# Side-chain swaps in a minibinder against a bacterial oxidoreductase

A tryptophan on a β-strand, next to a stretch of helical surface, was the landmark of the binding site on this target, a bacterial SDR family NAD(P)-dependent oxidoreductase. All structures and binding effects described here were computed, not measured.

Target sequence: MTYFMPVAKFTENRFKLMIEVQVYAPFHLSQMVIPGMREKGAGWIINVSSHAALHPKLDQAAIGAGGTVYGMCKAALERFTTGLASELYRDNIAVNVIAPGLVATPGVVHHKLINESNKDMATPVEHMAEACLRLSHAPAQELSGRITYANDMMKEFDLTAADLLA

Starting minibinder, 84 residues: MNYDLFFYNPKPLGGEAMQIILMSDDFEGLGEKLLKFFKDAKERLKEYADSYDDDDDLTEEEYEEAMEELEEYEEKVKELIKKR

Here is the predicted structure of the unmutated complex.
């Protein structure tokens, strides 16, 4: 449940539920899979964050005040990810954060190739899927401990979205 | 490659809270642990919904969507166990 409310009005039960879903569950699921990944000598954990984890400017707090608890949870998840990546690095278990591309937000427009309209333009979902594929195959020595966005992954590794209809 | 991919996207429970775990996993007991995890999550959701604080109540729609999603994950885990 995504519950946006100013801190002063945020109820205790909704806060506990958000912590359980956004913070405890990723921790618990990670804890359950680590022994098997160690036995196998490989593993991949991808935690999904949000731009809400970014530190807002002070003059923007009043406009987006309802996102404080959600952003706190996502920042906690990002710090958990980097810590766990370090802990599991020598086990060849990659632990990374990916956030959906900023293309879906109104403040980010980055379409330098507008006139290539006959190609299937990848949606944020296809970029997310392709980035996740990269994060789920690379050895930990190559790609771990990252806090990144799907569109940035596509550019950094020169990836193209797979044709999922072929 | 023998990889099990688990999506945890409890949209009604946390919005974009998604964790993707990929492992070539056939170690004993993981499926049972995952079933327990989702069973326990359903019980906690019921306890939350039974809290009769009017300000904290889930809507009936929110509860039903969350329960359906947890049940879908449970069924996916049962299918993975049977394929082994």
């Amino acid at each position: 449940m995504t519950y946006f409310m100013p801190v002063a009005k945020f109820t205790e039960n909704r806060f506990k539920l958000m912590i359980e879903v956004q913070v405890y569950a990723p921790f618990h699921l990670s804890q359950m899979v680590i022994p098997g990944m160690r036995e196998k000598g490989a593993g991949w954990i991808i935690n999904v964050s949000s731009h809400a984890a970014l530190h807002p400017k002070l003059d923007q707090a009043a406009i987006g005040a309802g996102g404080t608890v959600y952003g706190m949870c996502k920042a906690a998840l990002e710090r958990f990810t980097t810590g766990l990546a370090s802990e599991l690095y020598r086990d060849n278990i990659a632990v990374n954060v990916i956030a959906p591309g900023l293309v879906a937000t109104p403040g980010v427009v980055h379409h330098k190739l507008i006139n290539e309209s006959n190609k299937d333009m990848a949606t944020p979902v296809e970029h997310m899927a392709e980035a996740c594929l990269r994060l789920s195959h690379a050895p930990a020595q190559e790609l771990s401990g990252r806090i990144t966005y799907a569109n940035d992954m596509m550019k950094e590794f020169d990836l193209t979205a797979a044709d999922l209809l072929a | 490659m023998n990889y099990d991919l688990f999506f945890y996207n409890p949209k009604p429970l946390g919005g974009e809270a998604m964790q993707i775990i990929l492992m070539s996993d056939d170690f004993e007991g993981l499926g049972e642990k995952l079933l327990k995890f989702f069973k326990d999550a359903k019980e906690r959701l019921k306890e939350y919904a039974d809290s009769y604080d009017d300000d904290d109540d889930l809507t009936e729609e929110e509860y039903e969507e969350a329960m359906e999603e947890l049940e879908e994950y449970e069924e996916k885990v049962k299918e993975l166990i049977k394929k082994r």

In the starting model, the binder's second strand paired with the target strand carrying W44, I46 and V48, while its first helix lay against the target's helical surface. Each mutant was made from, and compared with, the best design up to that point, called the parent sequence.

## R to F at position 44

In the prediction, this swap rendered the binder no more or less sticky toward the target. Binder R44, in the first helix, had formed a salt bridge with target E20. Phenylalanine instead packed against target L17 and E20, and the pose shifted, with binder Y48 gaining hydrogen bonds to the target backbone. These gains may have offset the lost charge pair. The parent sequence was kept.

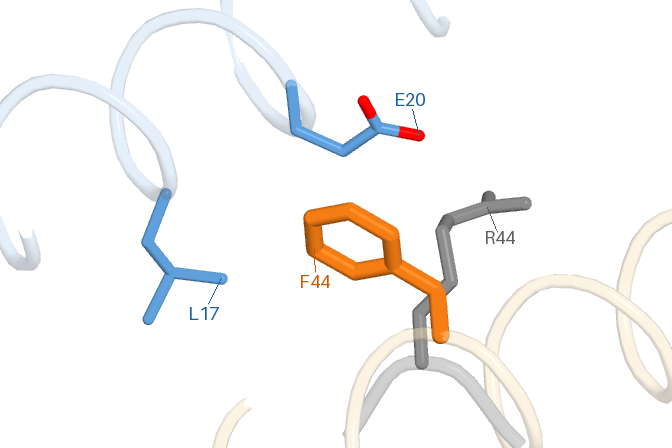
R to F at position 44 near target L17 and E20, with the old side chain gray, the new one orange and target residues blue. Dashes in these pictures mark polar contacts in a single prediction; the text goes by what most predictions agree on, which may be fewer bonds.

## M to W at position 18

The model said this swap left the interface about as strong as before. Binder M18, in the second strand, had shared a backbone hydrogen bond with target V48. Tryptophan gave that up and leaned on target V21, apparently an even trade of strand pairing for nonpolar contact. Methionine stayed.

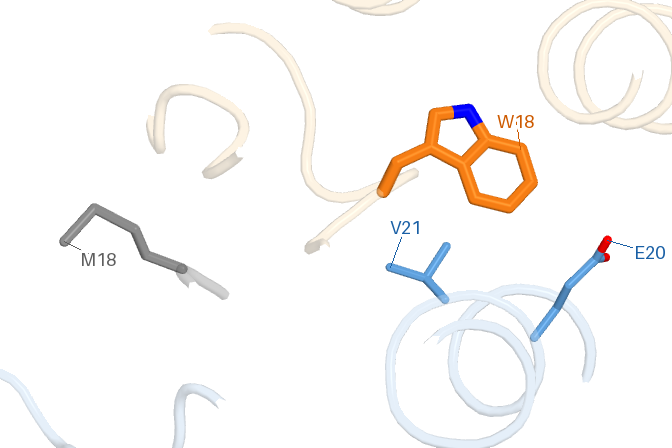
M to W at position 18 near target E20 and V21, with the old binder laid onto the new pose.

## A to R at position 41

Against the parent sequence, this mutant was predicted to bind better. Binder A41, in the first helix, had made no lasting contact, whereas arginine reached target E20 and formed a salt bridge. A long, positive side chain probably suited the gap to that carboxylate. The swap was carried forward.

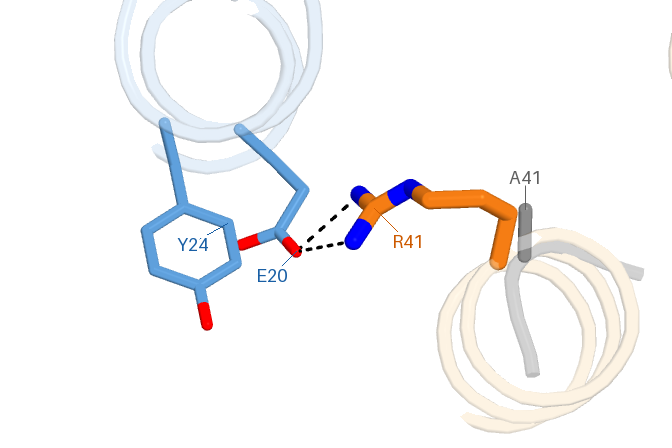
A to R at position 41, with target E20 and Y24.

## L to F at position 13, G to S at 14, R to M at 41 and D to G at 57

Had these swaps been made, binding would probably have been compromised, according to the model. Binder F13 packed more fully than leucine, against target M1, L17 and V21, while loop positions 14 and 57 kept their contacts. Binder M41, being uncharged, lost the salt bridge to target E20. That loss was a plausible cause, although the mutant did not isolate it. The set was dropped.

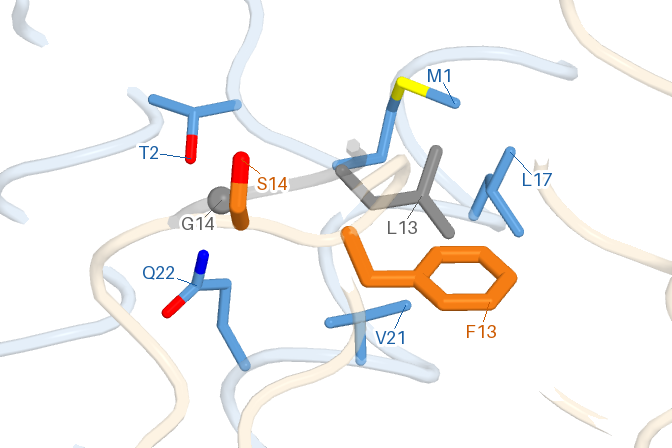
L to F at position 13 and G to S at 14, with target M1, T2, L17, V21 and Q22.

## G to F at position 14

This swap left the binder's predicted stickiness about where it was. Binder G14, in a loop, had hydrogen-bonded through its backbone to target T2. Phenylalanine lost that bond and only grazed target P100, so its ring seemed to find little to bury against. Glycine was retained.

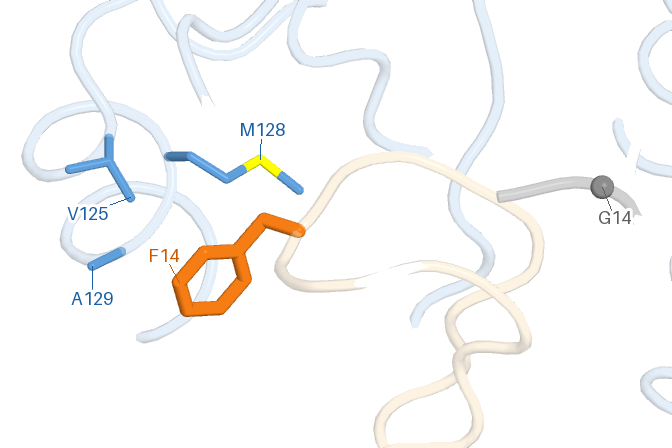
G to F at position 14, with target V125, M128 and A129 and the old binder laid onto the new pose.

## F to Y at position 6, L to P at 34, Y to F at 48 and D to N at 56

The model said these swaps weakened the interface. In the parent sequence, binder F6 and L34 had lain by target L29, binder Y48 against target K16 and L17, and binder D56 against target T11 and N13. The mutant could not be placed reliably, so its contacts were unknown. Proline, which lacks a backbone amide hydrogen, may have disrupted the first helix, but no single swap could be blamed. None was kept.

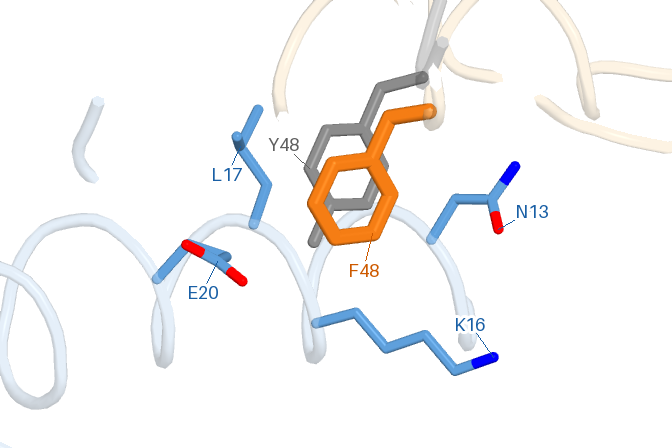
Y to F at position 48, with target N13, K16, L17 and E20.

## S to P at position 24

Compared with the parent sequence, this mutant was computed to bind better. Binder S24, at the end of the second strand, had only brushed target K40. Proline rested against target K40 and A42, and the shifted pose brought binder D40 onto target H28. The ring probably supplied nonpolar surface while stiffening the end of the strand. It joined the parent sequence.

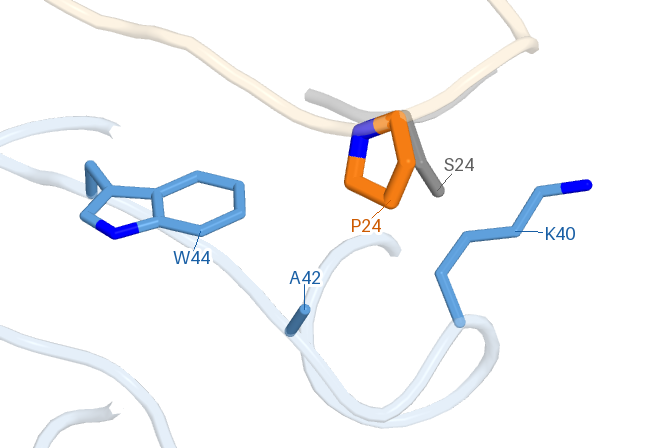
S to P at position 24, with target K40, A42 and W44.

## L to A at position 30

If made, this swap was expected to compromise binding. Binder L30, in the first helix, had made only glancing contact with target V33, and alanine made no steady contact. So small a loss hardly explained the result, though leucine may have supported the binder's own fold. It stayed.

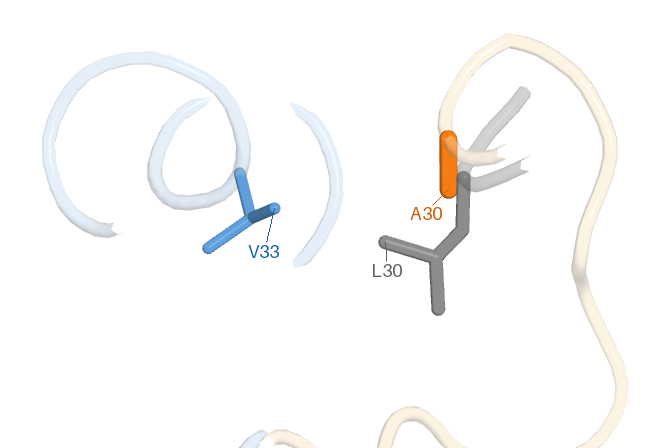
L to A at position 30, with target V33.

## L to Y at position 22

As modelled, tyrosine made the binder neither more nor less sticky. Both residues, in the second strand, shared a backbone hydrogen bond with target W44 and lay against target W44 and S136. The pose shifted, but the larger ring found no new partner and was not adopted.

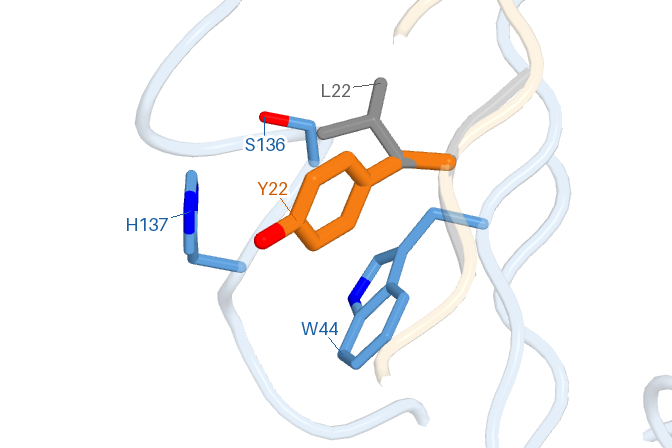
L to Y at position 22, with target W44, S136 and H137.

## R to A at position 41

The model said this reversal weakened the interface. Binder R41 had paired with target E20 and laid its long side chain against target Y24 and A25. Alanine lost these contacts and the pose moved. Together with the earlier forward swap, this argued that arginine's reach and charge mattered here. Arginine remained.

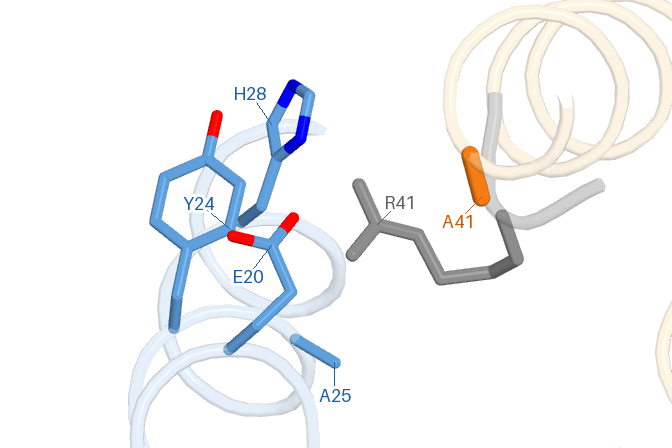
R to A at position 41, with target E20, Y24, A25 and H28.

## I to E at position 21, R to K at 44, Y to I at 48 and E to A at 62

Relative to the parent sequence, predicted binding was far worse, and no trustworthy pose emerged. Binder I21 had nestled among target L29, V33 and I45, a nonpolar patch where burying glutamate would be costly. Binder R44 and E62 had formed salt bridges with target E20 and R14, respectively, and binder Y48 had covered target L17. Any of the swaps could have contributed, and all were discarded.

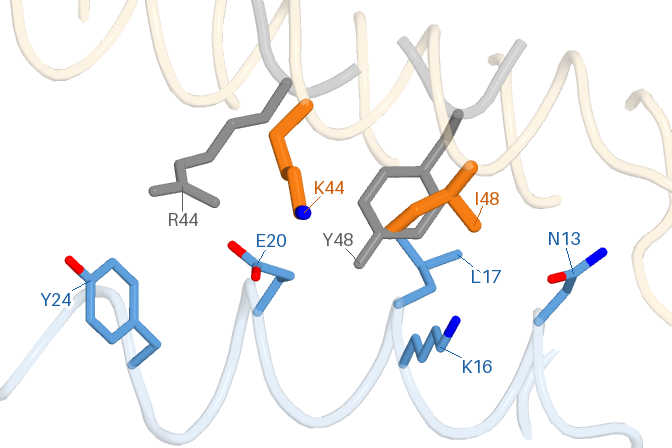
Y to I at position 48 and R to K at 44, with target N13, K16, L17, E20 and Y24.

## L to A at position 22

Had this swap been made, binding would probably have improved, by the model's estimate. Alanine kept the backbone hydrogen bond and packing with target W44 but lost contact with target S136, while binder P24 gained contact with the tryptophan. The small side chain may have let the strand end settle closer, although tyrosine's neutral result showed that size alone was not the explanation. Alanine was carried forward.

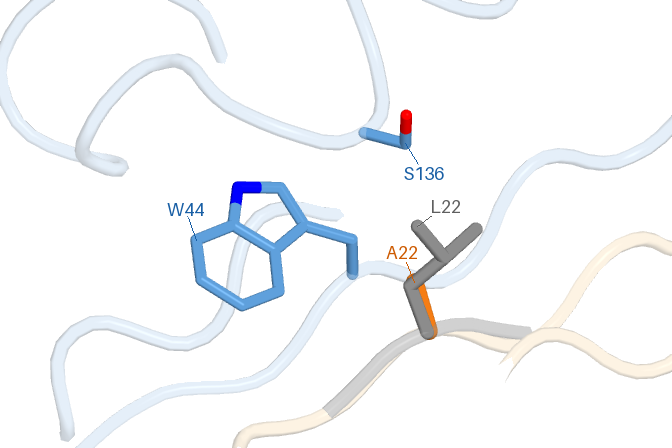
L to A at position 22, with target W44 and S136.

## Y to F at position 48

In the calculation, this swap left the binder about equally sticky. Binder Y48, in the first helix, had rested on target L17, and phenylalanine touched both K16 and L17 of the target. The hydroxyl seemed dispensable, but with no gain the parent sequence stood.

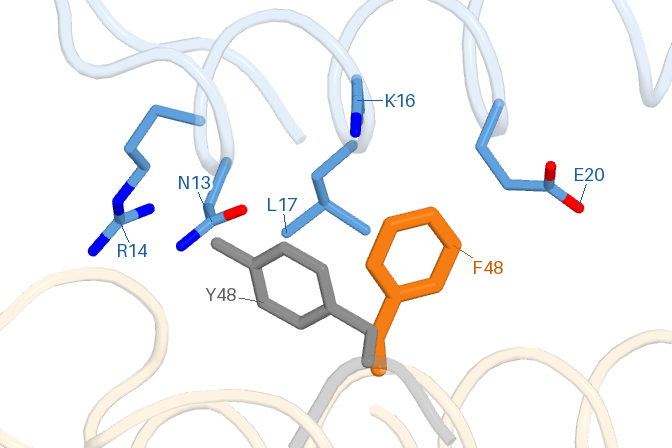
Y to F at position 48, with target N13, R14, K16, L17 and E20.

## F to Y at position 37

The model indicated that this swap weakened the interface. Binder F37, in the first helix, had sat among target A25, H28, L29 and M32. Tyrosine kept those neighbors and added a hydrogen bond to the backbone of target A25, while binder F6 and P10 lost contacts. Fitting a hydroxyl into this largely nonpolar patch may have cost more than the bond repaid. Phenylalanine stayed.

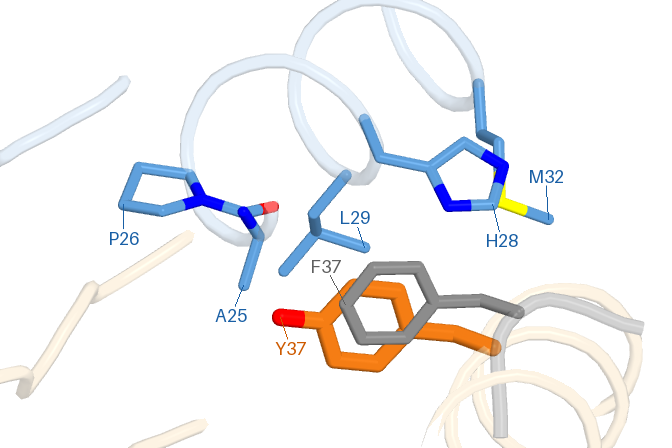
F to Y at position 37, with target A25, P26, H28, L29 and M32.

## L to M at position 34

Set against the parent sequence, this mutant was predicted to be equivalent. Binder L34, in the first helix, had skimmed target L29. Methionine packed against it more fully, but binder F6 lost its contact with that same residue, so one contact perhaps just replaced another. Leucine was kept.

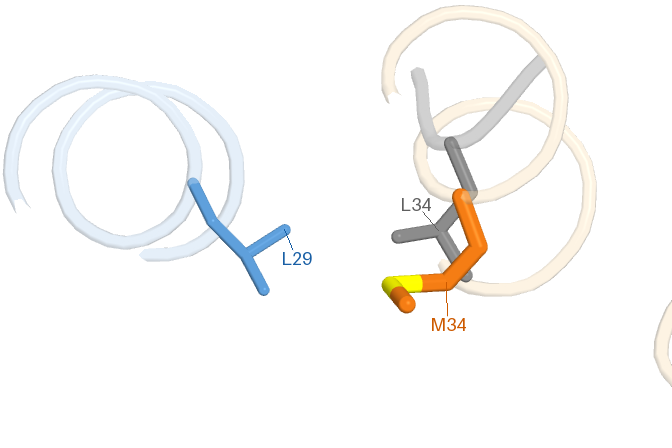
L to M at position 34, with target L29.

## L to F at position 13 and K to I at position 33

If made together, these swaps were expected to improve binding. Binder L13 had touched target V21, while phenylalanine also reached target L17 and made a backbone hydrogen bond to target Q22. In the first helix, binder I33 lost lysine's hydrogen bond to target M32 but still packed against it. Both new side chains plausibly suited their nonpolar neighbors, though their shares could not be separated. Both were carried forward.

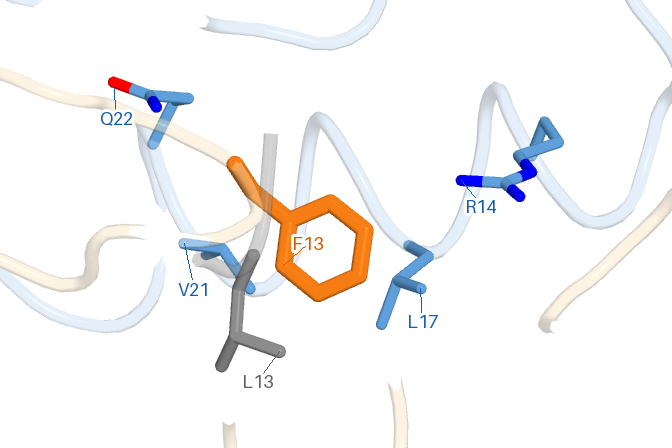
L to F at position 13, with target R14, L17, V21 and Q22.

## F to I at position 7, N to R at 9, P to M at 12 and M to V at 23

In the prediction, these swaps rendered the binder stickier. Binder positions 7 and 9 had no stable target contact before or after. Binder P12 had grazed target M1 and T2, whereas methionine settled on target V21. Binder V23 kept contact with target M37 but not G36, and binder F27 also reached target M37. Better nonpolar packing was a possible reason, with no swap isolated. The whole set entered the parent sequence.

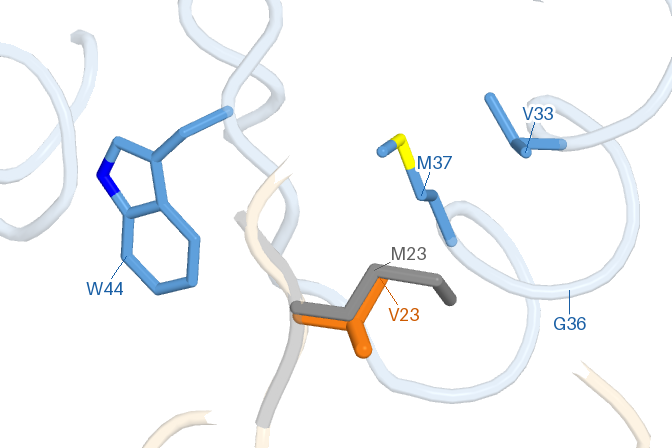
M to V at position 23, with target V33, G36, M37 and W44.

## E to Q at position 16

The model said this swap left the strength of the interface essentially unchanged. Glutamine preserved the binder loop's backbone hydrogen bond to target K74 and added packing against target Y3 and Y70. Contacts lost by binder R41, R44 and Y48 may have cancelled the gain. Glutamate stayed.

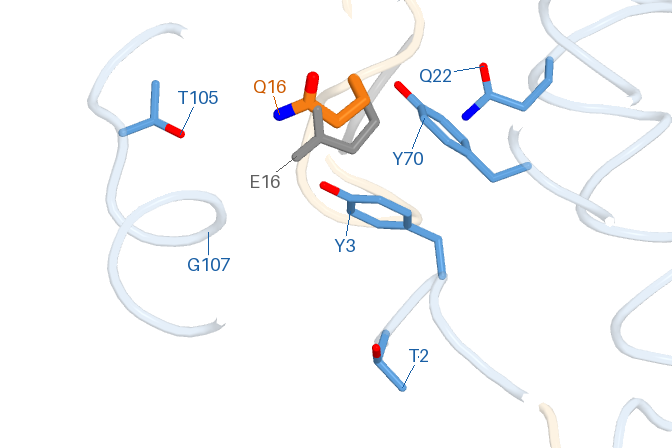
E to Q at position 16, with target T2, Y3, Q22, Y70, T105 and G107.

## The resulting design

The best design was the last parent sequence, which differed from the start by carrying I7, R9, M12, F13, A22, V23, P24, I33 and R41. It was predicted to bind far better than the starting minibinder, with a confidently modelled interface.

Final sequence: MNYDLFIYRPKMFGGEAMQIIAVPDDFEGLGEILLKFFKDRKERLKEYADSYDDDDDLTEEEYEEAMEELEEYEEKVKELIKKR

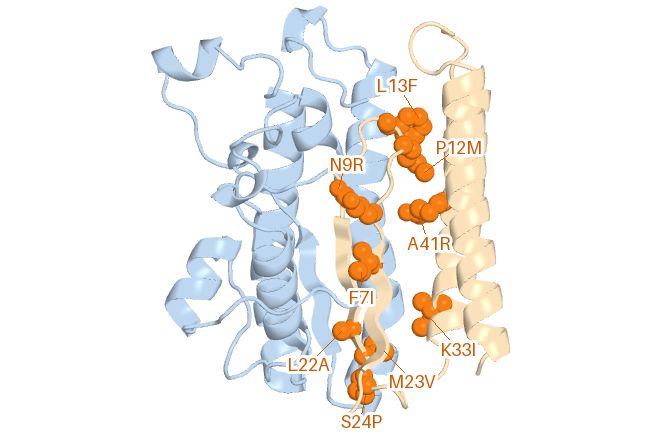
The whole final complex, with the target pale blue, the binder pale orange and side chains that differ from the start as orange spheres.

## What the target wanted from a binder

The predictions favored a binder strand paired through positions 18, 20 and 22 with target V48, I46 and W44. Along it, binder Q19 hydrogen-bonded to target S30 and N47, and binder I21 filled a nonpolar patch. Near the tryptophan, they preferred a small alanine at binder position 22 and proline at 24.

On the helical surface, they favored arginine at binder position 41, which first paired with target E20 and finally lay against target Y24, A25 and H28, and phenylalanine at binder position 37. Nonpolar residues at binder positions 12, 13, 23 and 33 were supported only as parts of combined swaps. Binder R44 and E62 supplied salt bridges, although phenylalanine was tolerated at 44, as it was at 48.

The predictions argued against alanine at binder positions 30 and 41 and a ring hydroxyl at 37. Less directly, they also disfavored a charge at 21 and proline within the first helix.